Q: The target is a bacterial Ead/Ea22-like family protein, with this sequence: MSTQSNDLLTDEELLAIKMRSEQATPQPWKAYVEGRDFLGGDSFIQTGGEDIYLTPGASVADHDFIAHARQDIPRLIAEVERLRKML

The starting minibinder is: SELEAKEERLIENYERTENSIPTVGIKYVDASKIFTAAIEEAVKAGDKKAEKKYRDLLAQADDWYPKSVQFYLNMLERIKKMIEAVRAEIAAAQ

Folding the sequences together gives this model.
């Protein structure tokens, strides 16, 4: 089995991604953007724990991407694992 | 002390959230005044397009304002419950 392909995730890389995902604040994460979802105050990401506030430079798209990634990454990991088992 | 640090962050978040309610009110009052004045000017000018635009914006602000206040009230309640839980954990650890 080759572990040197520049374009392929190694088992070690996949495990590291999985471990970081499992250690993050519990899902679900949802972006709340000032001027879109509410008025006044700072935009934030609601989590299964404490809210996350990004710096003022973070965009609407950054908030949405980060929040959705919390749900998306475990799904992608599960799909990669499923596909690798079909060998 | 990790629990005490968490309590302190939650109290700061509660106060920040609570202070946002007057800000929402100021933004609403300011928007309402601007749109009302623009409607009056559009009517005087006979500008039907501008009149409709600003009436629609005023209606949007009237819809958003109570929803935004309720959002903050719900957020305060959620943070309050987290503070209560942390305080119970601190008490149980002593």
């Amino acid at each position: 089995m080759s572990t040197q392909s520049n374009d392929l995730l190694t088992d070690e890389e996949l495990l590291a991604i999985k471990m970081r995902s499992e250690q993050a604040t519990p899902q679900p994460w949802k972006a709340y953007v000032e001027g879109r979802d509410f008025l006044g105050g700072d935009s934030f990401i609601q989590t299964g724990g404490e809210d996350i506030y990004l710096t003022p430079g973070a965009s609407v798209a950054d908030h949405d991407f980060i929040a959705h990634a919390r749900q998306d990454i475990p799904r992608l990991i599960a799909e990669v694992e499923r596909l690798r088992k079909m060998l | 002390s990790e629990l005490e640090a968490k309590e302190e962050r939650l109290i700061e978040n509660y106060e920040r959230t609570e202070n946002s309610i007057p800000t929402v009110g100021i933004k609403y009052v300011d928007a309402s005044k601007i749109f009302t004045a623009a409607i009056e000017e559009a009517v005087k000018a006979g500008d039907k397009k501008a009149e409709k635009k600003y009436r629609d914006l005023l209606a949007q602000a009237d819809d958003w304002y109570p929803k935004s206040v309720q959002f903050y009230l719900n957020m305060l309640e959620r943070i309050k419950k987290m503070i209560e839980a942390v305080r119970a954990e601190i008490a149980a650890a002593q």

A: Every structure and every effect on binding discussed here is computed, not measured.

Q: Were the binder to carry S68→V, how would it fare? That serine, in helix 2, hydrogen-bonds to the backbone of target L39.

A: Likely worse than the starting design, which stays the incumbent. The candidate has no reliable pose, but valine lacks a hydroxyl, so losing that bond is a plausible cause.

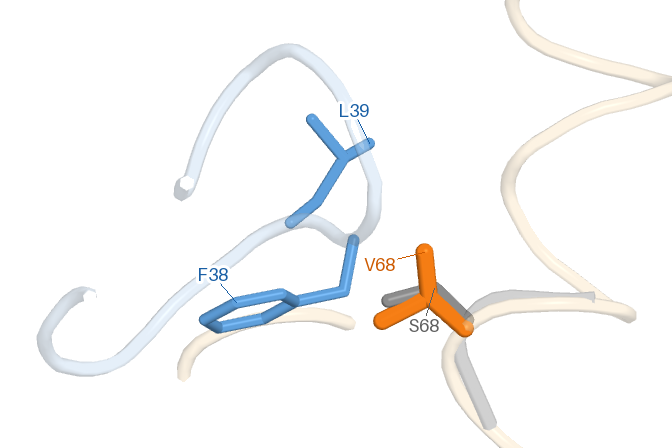
S68→V near target F38 and L39, overlaid on the earlier pose, with the old side chain gray, the new one orange and target residues blue. Dashes in these pictures mark polar contacts in a single prediction; a bond that most other predictions lack is treated as absent in the text.

Q: I'm thinking about R9→F with S20→D in helix 1. R9 forms a salt bridge with target E50, and S20 grazes target G41. Worth it?

A: Probably not; binding is predicted to fall. The new contacts are uncertain. Phenylalanine cannot keep the salt bridge, though either mutation could be responsible.

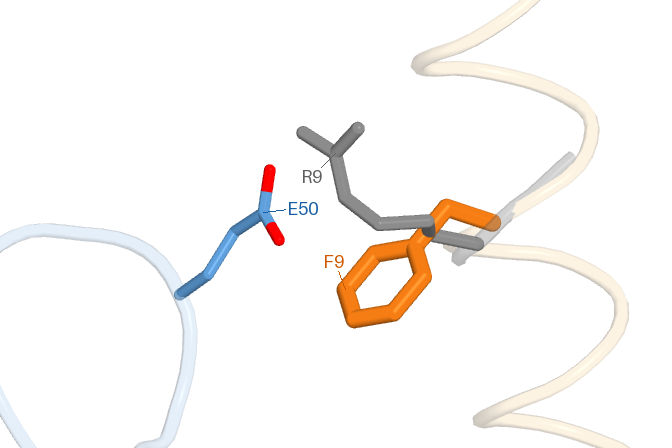
R9→F beside target E50, overlaid on the earlier pose.

Q: Give me a call on R9→Y alone, replacing that same partner of target E50: keep, cut, or indifferent?

A: Cut; predicted binding worsens. No dependable pose emerges, but the result suggests that this acidic spot on the target prefers a positive neighbour to an aromatic one.

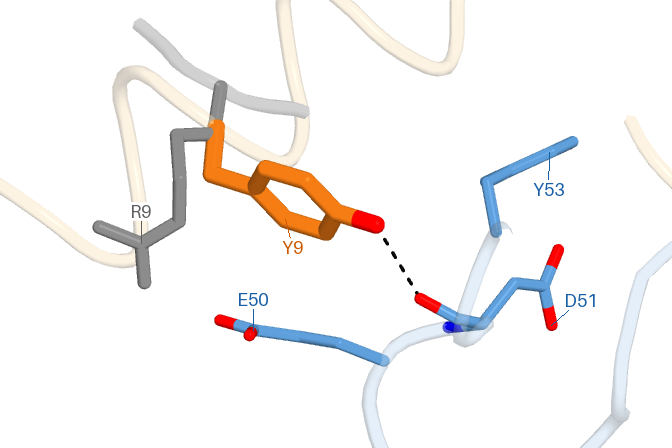
R9→Y with target E50, D51 and Y53.

Q: How would F71→M with R78→Y fare? In helix 2, F71 rests against target Y32, F38 and F44, while R78 touches target Q46 and pairs with D51.

A: Likely worse than the incumbent. The binder cannot be placed with confidence. Tyrosine would forfeit the salt bridge, but its effect cannot be separated from the methionine's.

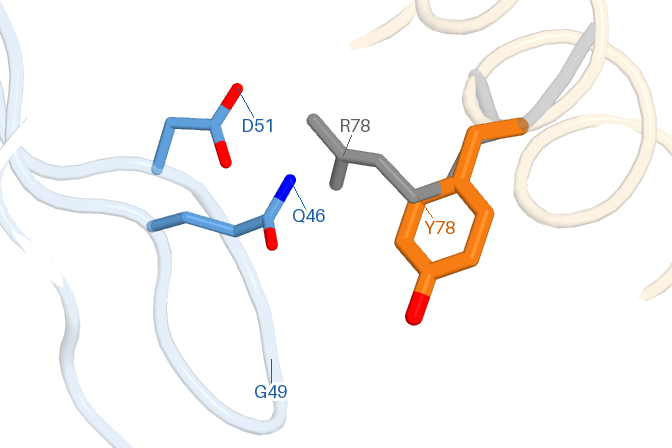
R78→Y near target Q46, G49 and D51, overlaid on the earlier pose.

Q: Is S68→Y with F71→V worth it? These replace the serine bonded to target L39 and the ring lying on target Y32, F38 and F44.

A: Probably not; weaker binding is expected. With no trustworthy pose, one can only suppose that tyrosine crowds the target's loop, or that valine is too short to reach its aromatic patch.

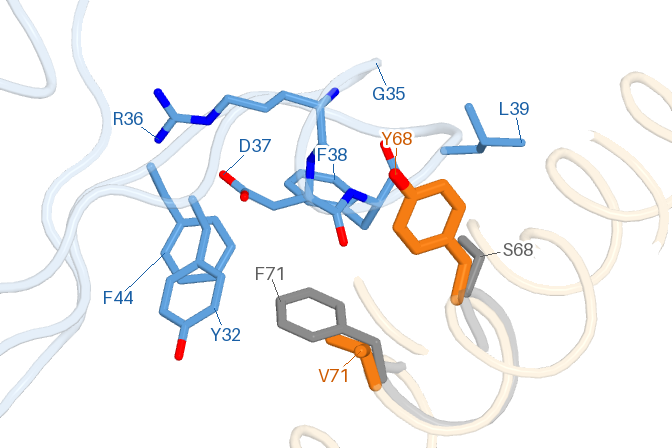
S68→Y and F71→V overlaid on the earlier pose, near target Y32, F38, L39 and F44.

Q: Keep or cut K27→R with M75→R? K27 pairs with target E34 and touches G40; M75 lies against target F44.

A: Indifferent; predicted binding is flat, and the incumbent stays. The geometry is unresolved. Arginine preserves the charge at 27 and a long side chain at 75, which may make both tolerable, though opposing effects could also cancel.

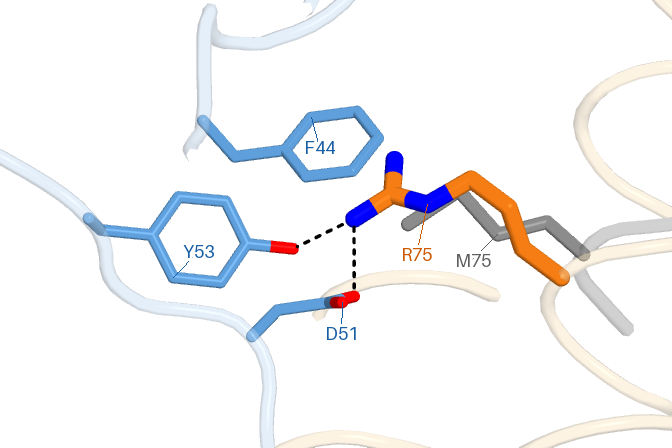
M75→R with target F44, D51 and Y53.

Q: Suppose the binder carries R9→Y and S20→L, at the salt bridge to target E50 and the faint contact with target G41. How does it compare?

A: Likely worse, again without a settled pose. Every candidate so far that removes R9 does worse, which points to its charge, and leucine at 20 brings no rescue.

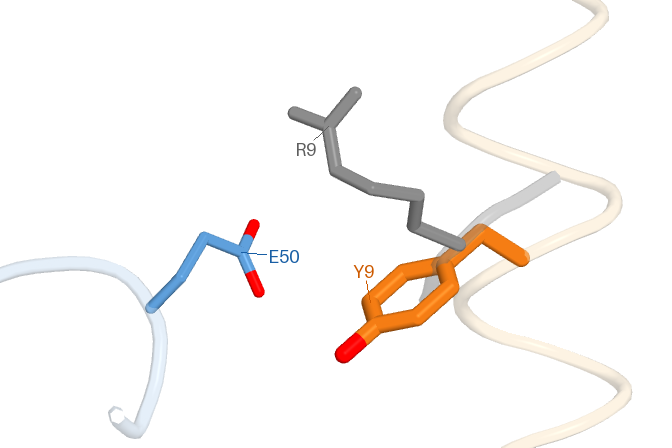
R9→Y beside target E50.

Q: What about F71→L with M75→K? F71 sits on target Y32, F38 and F44, and M75 shares F44. Worth it?

A: Probably, yes. A large gain in binding is predicted, and this becomes the incumbent. L71 still meets target Y32 and F44. K75 keeps the F44 contact while adding a salt bridge to target D51 and a hydrogen bond to Y53. Elsewhere, binder M82 reaches target E50, and binder K27 leaves target G40.

Lysine seems well suited here, since its carbon chain can lie on a ring while its charged tip reaches polar partners. Still, the gain belongs to the pair of mutations.

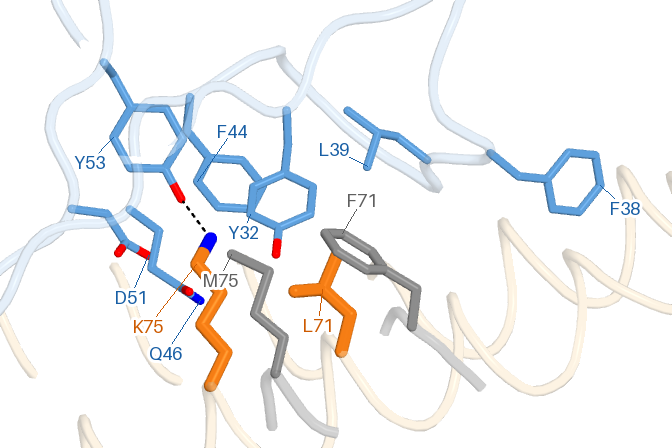
F71→L and M75→K with target Y32, F38, F44, D51 and Y53.

Q: Your call on N13→D, in helix 1? The asparagine only brushes target Y53.

A: Indifferent; modelled binding is level, so N13 stays. The aspartate rests against target Y53 and hydrogen-bonds to it, but sits near the like charge of target D51. Binder R78 also loses backbone hydrogen bonds to target T47 and G49. These gains and costs may offset each other.

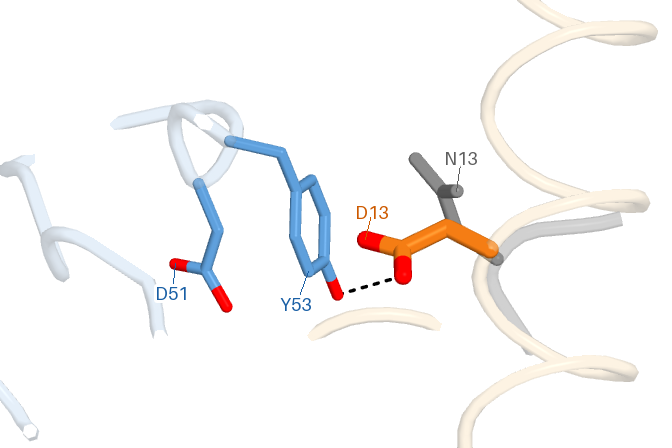
N13→D with target D51 and Y53.

Q: How would W64→M fare against the incumbent? This helix 2 tryptophan currently leans on target F38.

A: Likely better, and it is carried forward. Methionine touches both F38 and L39 of the target, and binder T23 gains a hydrogen bond to the backbone of target G41. A slim, flexible side chain may let this loop settle more closely than a rigid double ring does.

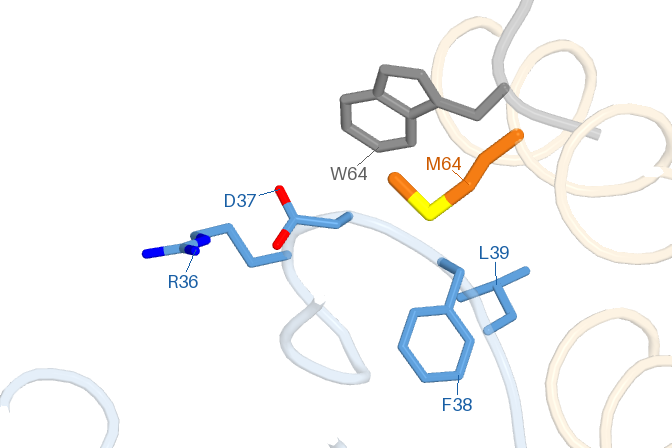
W64→M beside target R36, D37, F38 and L39.

Q: Is K6→A with D62→E worthwhile? K6 hardly reaches target E50, and D62 has no lasting contact with the target.

A: Not for binding; no change is expected, and neither is kept. Neither new residue engages the target steadily, although binder Y72 picks up packing against target G40. Both positions appear peripheral.

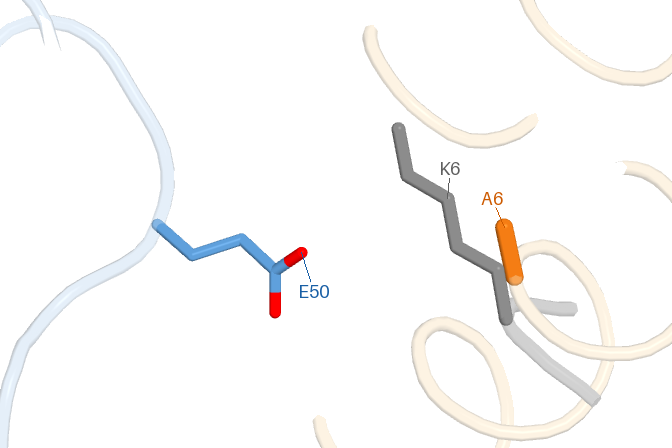
K6→A near target E50.

Q: Keep, cut, or indifferent on N13→D in the present incumbent, where N13 just skims target E50?

A: Keep; predicted binding improves, making this the incumbent. D13 again lies against target Y53 and hydrogen-bonds to it, close to target D51. Binder Y72 gains packing on target G40, while binder R78 again gives up its bonds to target T47 and G49. The only sequence difference from the earlier attempt is M64, so context may matter, but the contacts do not explain the different result.

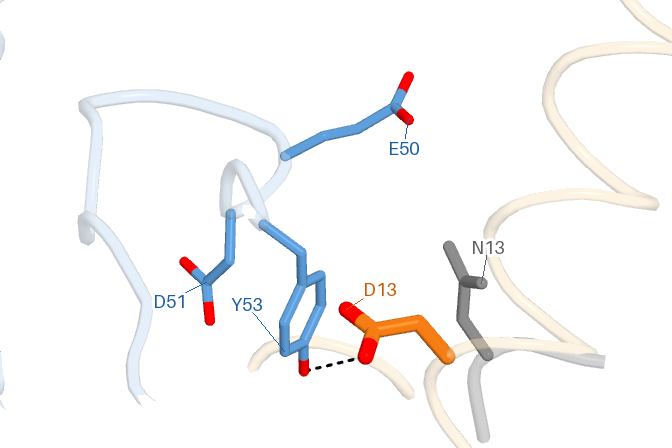
N13→D with target E50, D51 and Y53.

Q: Were the binder to take M64→E and L71→F, how would it do? M64 covers target D37, F38 and L39; L71 now meets target Y32, F38 and F44.

A: Likely far worse. E64 retains only target L39, while F71 touches the same three rings. Binder V24, S68 and M82 lose packing on target L39, F38 and E50, respectively. Glutamate may suit this oily, partly acidic loop poorly, or the larger ring may shift the binder.

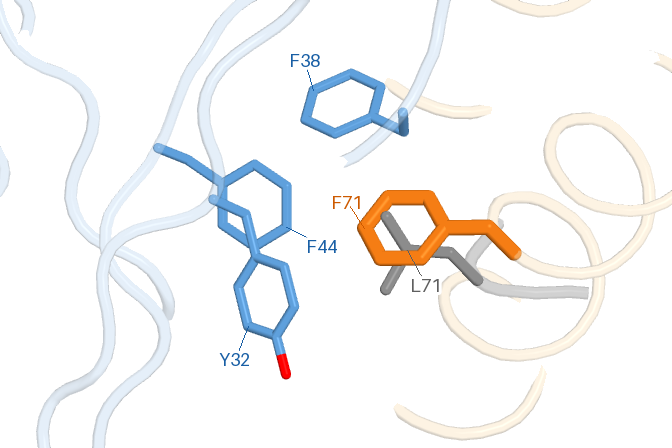
L71→F among target Y32, F38 and F44.

Q: I'm considering Y65→F, where the tyrosine makes only glancing contact with target L39. Worth it?

A: Not for binding; the prediction is unchanged, and Y65 stays. Phenylalanine is just as marginal there, so the hydroxyl seems to matter little. Binder K27 slips off target G40 at no evident cost.

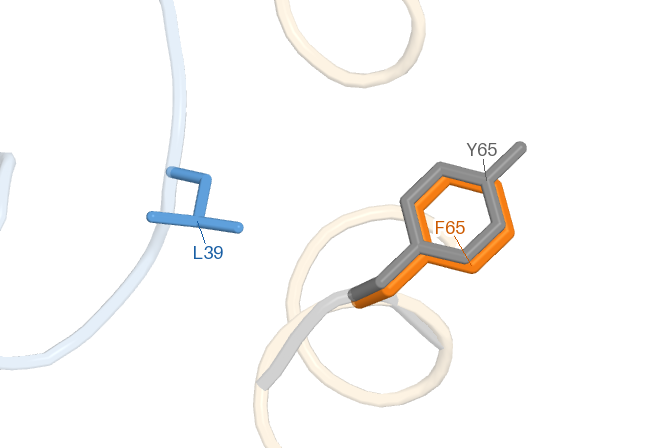
Y65→F beside target L39.

Q: What's the call on Y72→R? This helix 2 tyrosine lies against target F38 and G40 and hydrogen-bonds to the G40 backbone.

A: Cut; computed binding worsens sharply. Arginine bonds to the backbone of target L39 and G40 but loses the ring's packing. Binder R16 also loses its salt bridge to target D42 and its contact with Y53, and binder T23 its bond to target G41. The ring probably seats the loop in a way that hydrogen bonds alone cannot.

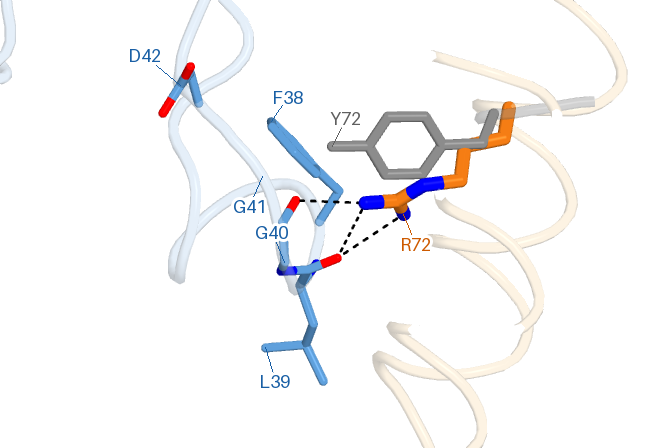
Y72→R along the target loop from F38 to D42.

Q: How would M64→W with L71→F compare? They replace the methionine on target D37, F38 and L39 and the leucine on target Y32, F38 and F44.

A: Likely far worse than the incumbent. W64 touches target D37 and L39 but misses F38, while F71 keeps the leucine's partners. Binder T23 loses its bond to target G41, and binder V24 and K27 lose packing on target L39 and E34. Extra bulk at either position may be displacing helix 1.

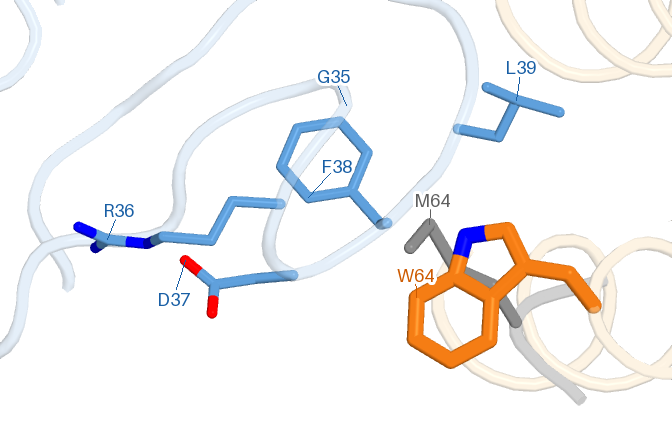
M64→W along the target loop from G35 to L39.

Q: Is S20→A worth making? The serine is only just in contact with target G41.

A: Not for binding; no shift is expected, so S20 stays. Alanine grazes the same glycine, which suggests that the serine's hydroxyl contributes little.

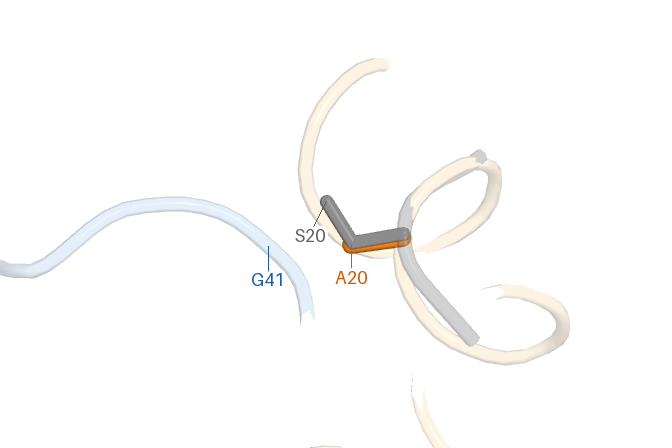
S20→A beside target G41.

Q: Keep or cut K27→R with M64→W? K27 touches target G40 and pairs with E34; M64 rests on target D37, F38 and L39.

A: Cut; predicted binding drops steeply. R27 keeps the salt bridge and touches target L39. W64 moves over to target G35 and R36, and binder S68 loses its packing on target L39. Tryptophan is the likelier cause, since methionine outperforms it as a single mutation, but arginine may contribute.

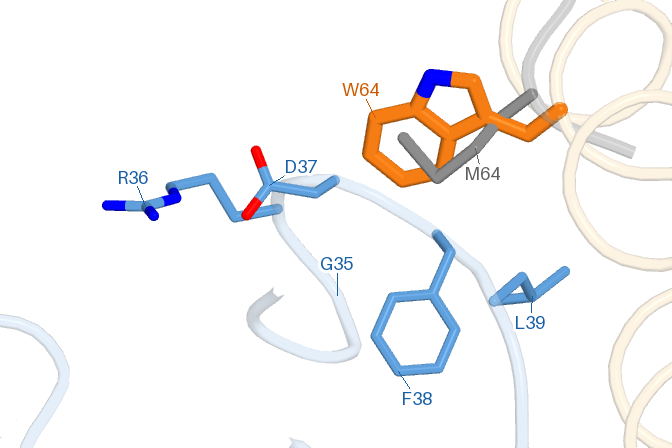
M64→W with target G35, R36, D37, F38 and L39.

Q: How would Y65→T with R78→K fare? Y65 brushes target L39, and R78 touches target Q46 and forms a salt bridge with D51.

A: Likely on par with the incumbent, which stays. T65 remains marginal. K78 instead touches target G49 and hydrogen-bonds to the backbone of T47 and G49. Binder D13 loses packing on target Y53, as does binder K27 on target E34 and G40. The new bonds may compensate for these losses.

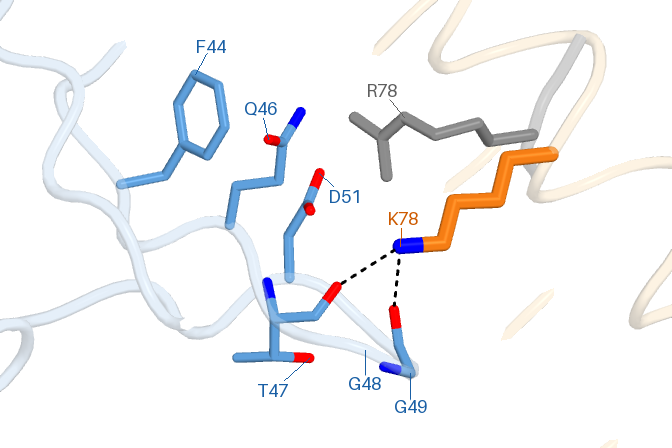
R78→K near target Q46, T47, G49 and D51.

Q: Which design comes out best overall?

A: The one carrying N13→D, W64→M, F71→L and M75→K. It is predicted to bind far better than the start, with a confidently modelled interface. Its sequence is: SELEAKEERLIEDYERTENSIPTVGIKYVDASKIFTAAIEEAVKAGDKKAEKKYRDLLAQADDMYPKSVQLYLNKLERIKKMIEAVRAEIAAAQ

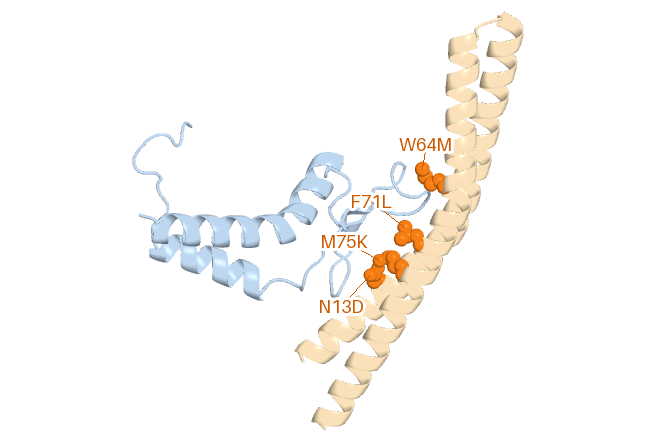
The final complex, with the target pale blue, the binder pale orange and the side chains that differ from the start as orange spheres.

Q: What does this target want from a binder?

A: The predictions favor moderately sized hydrophobic side chains on helix 2: a flexible methionine at 64 against target D37, F38 and L39, and leucine at 71 against target Y32, F38 and F44, though position 71 is never changed alone. They also favor a small hydrogen-bonding serine at 68 and a tyrosine at 72, which combine packing with bonds to the backbone of target L39 and G40.

Around that core, the favored design sets positive residues opposite the target's acids: binder R9 with E50, R16 with D42, K27 with E34, and K75 and R78 with D51. Binder K75 and D13 both hydrogen-bond to target Y53, although the aspartate's predicted benefit appears only with M64 present.

Binder positions 6, 62 and 65 look tolerant, and 20 accepts alanine. The predictions argue against aromatics at 9, valine at 68, arginine at 72 and tryptophan at 64, and against combining glutamate at 64 with phenylalanine at 71.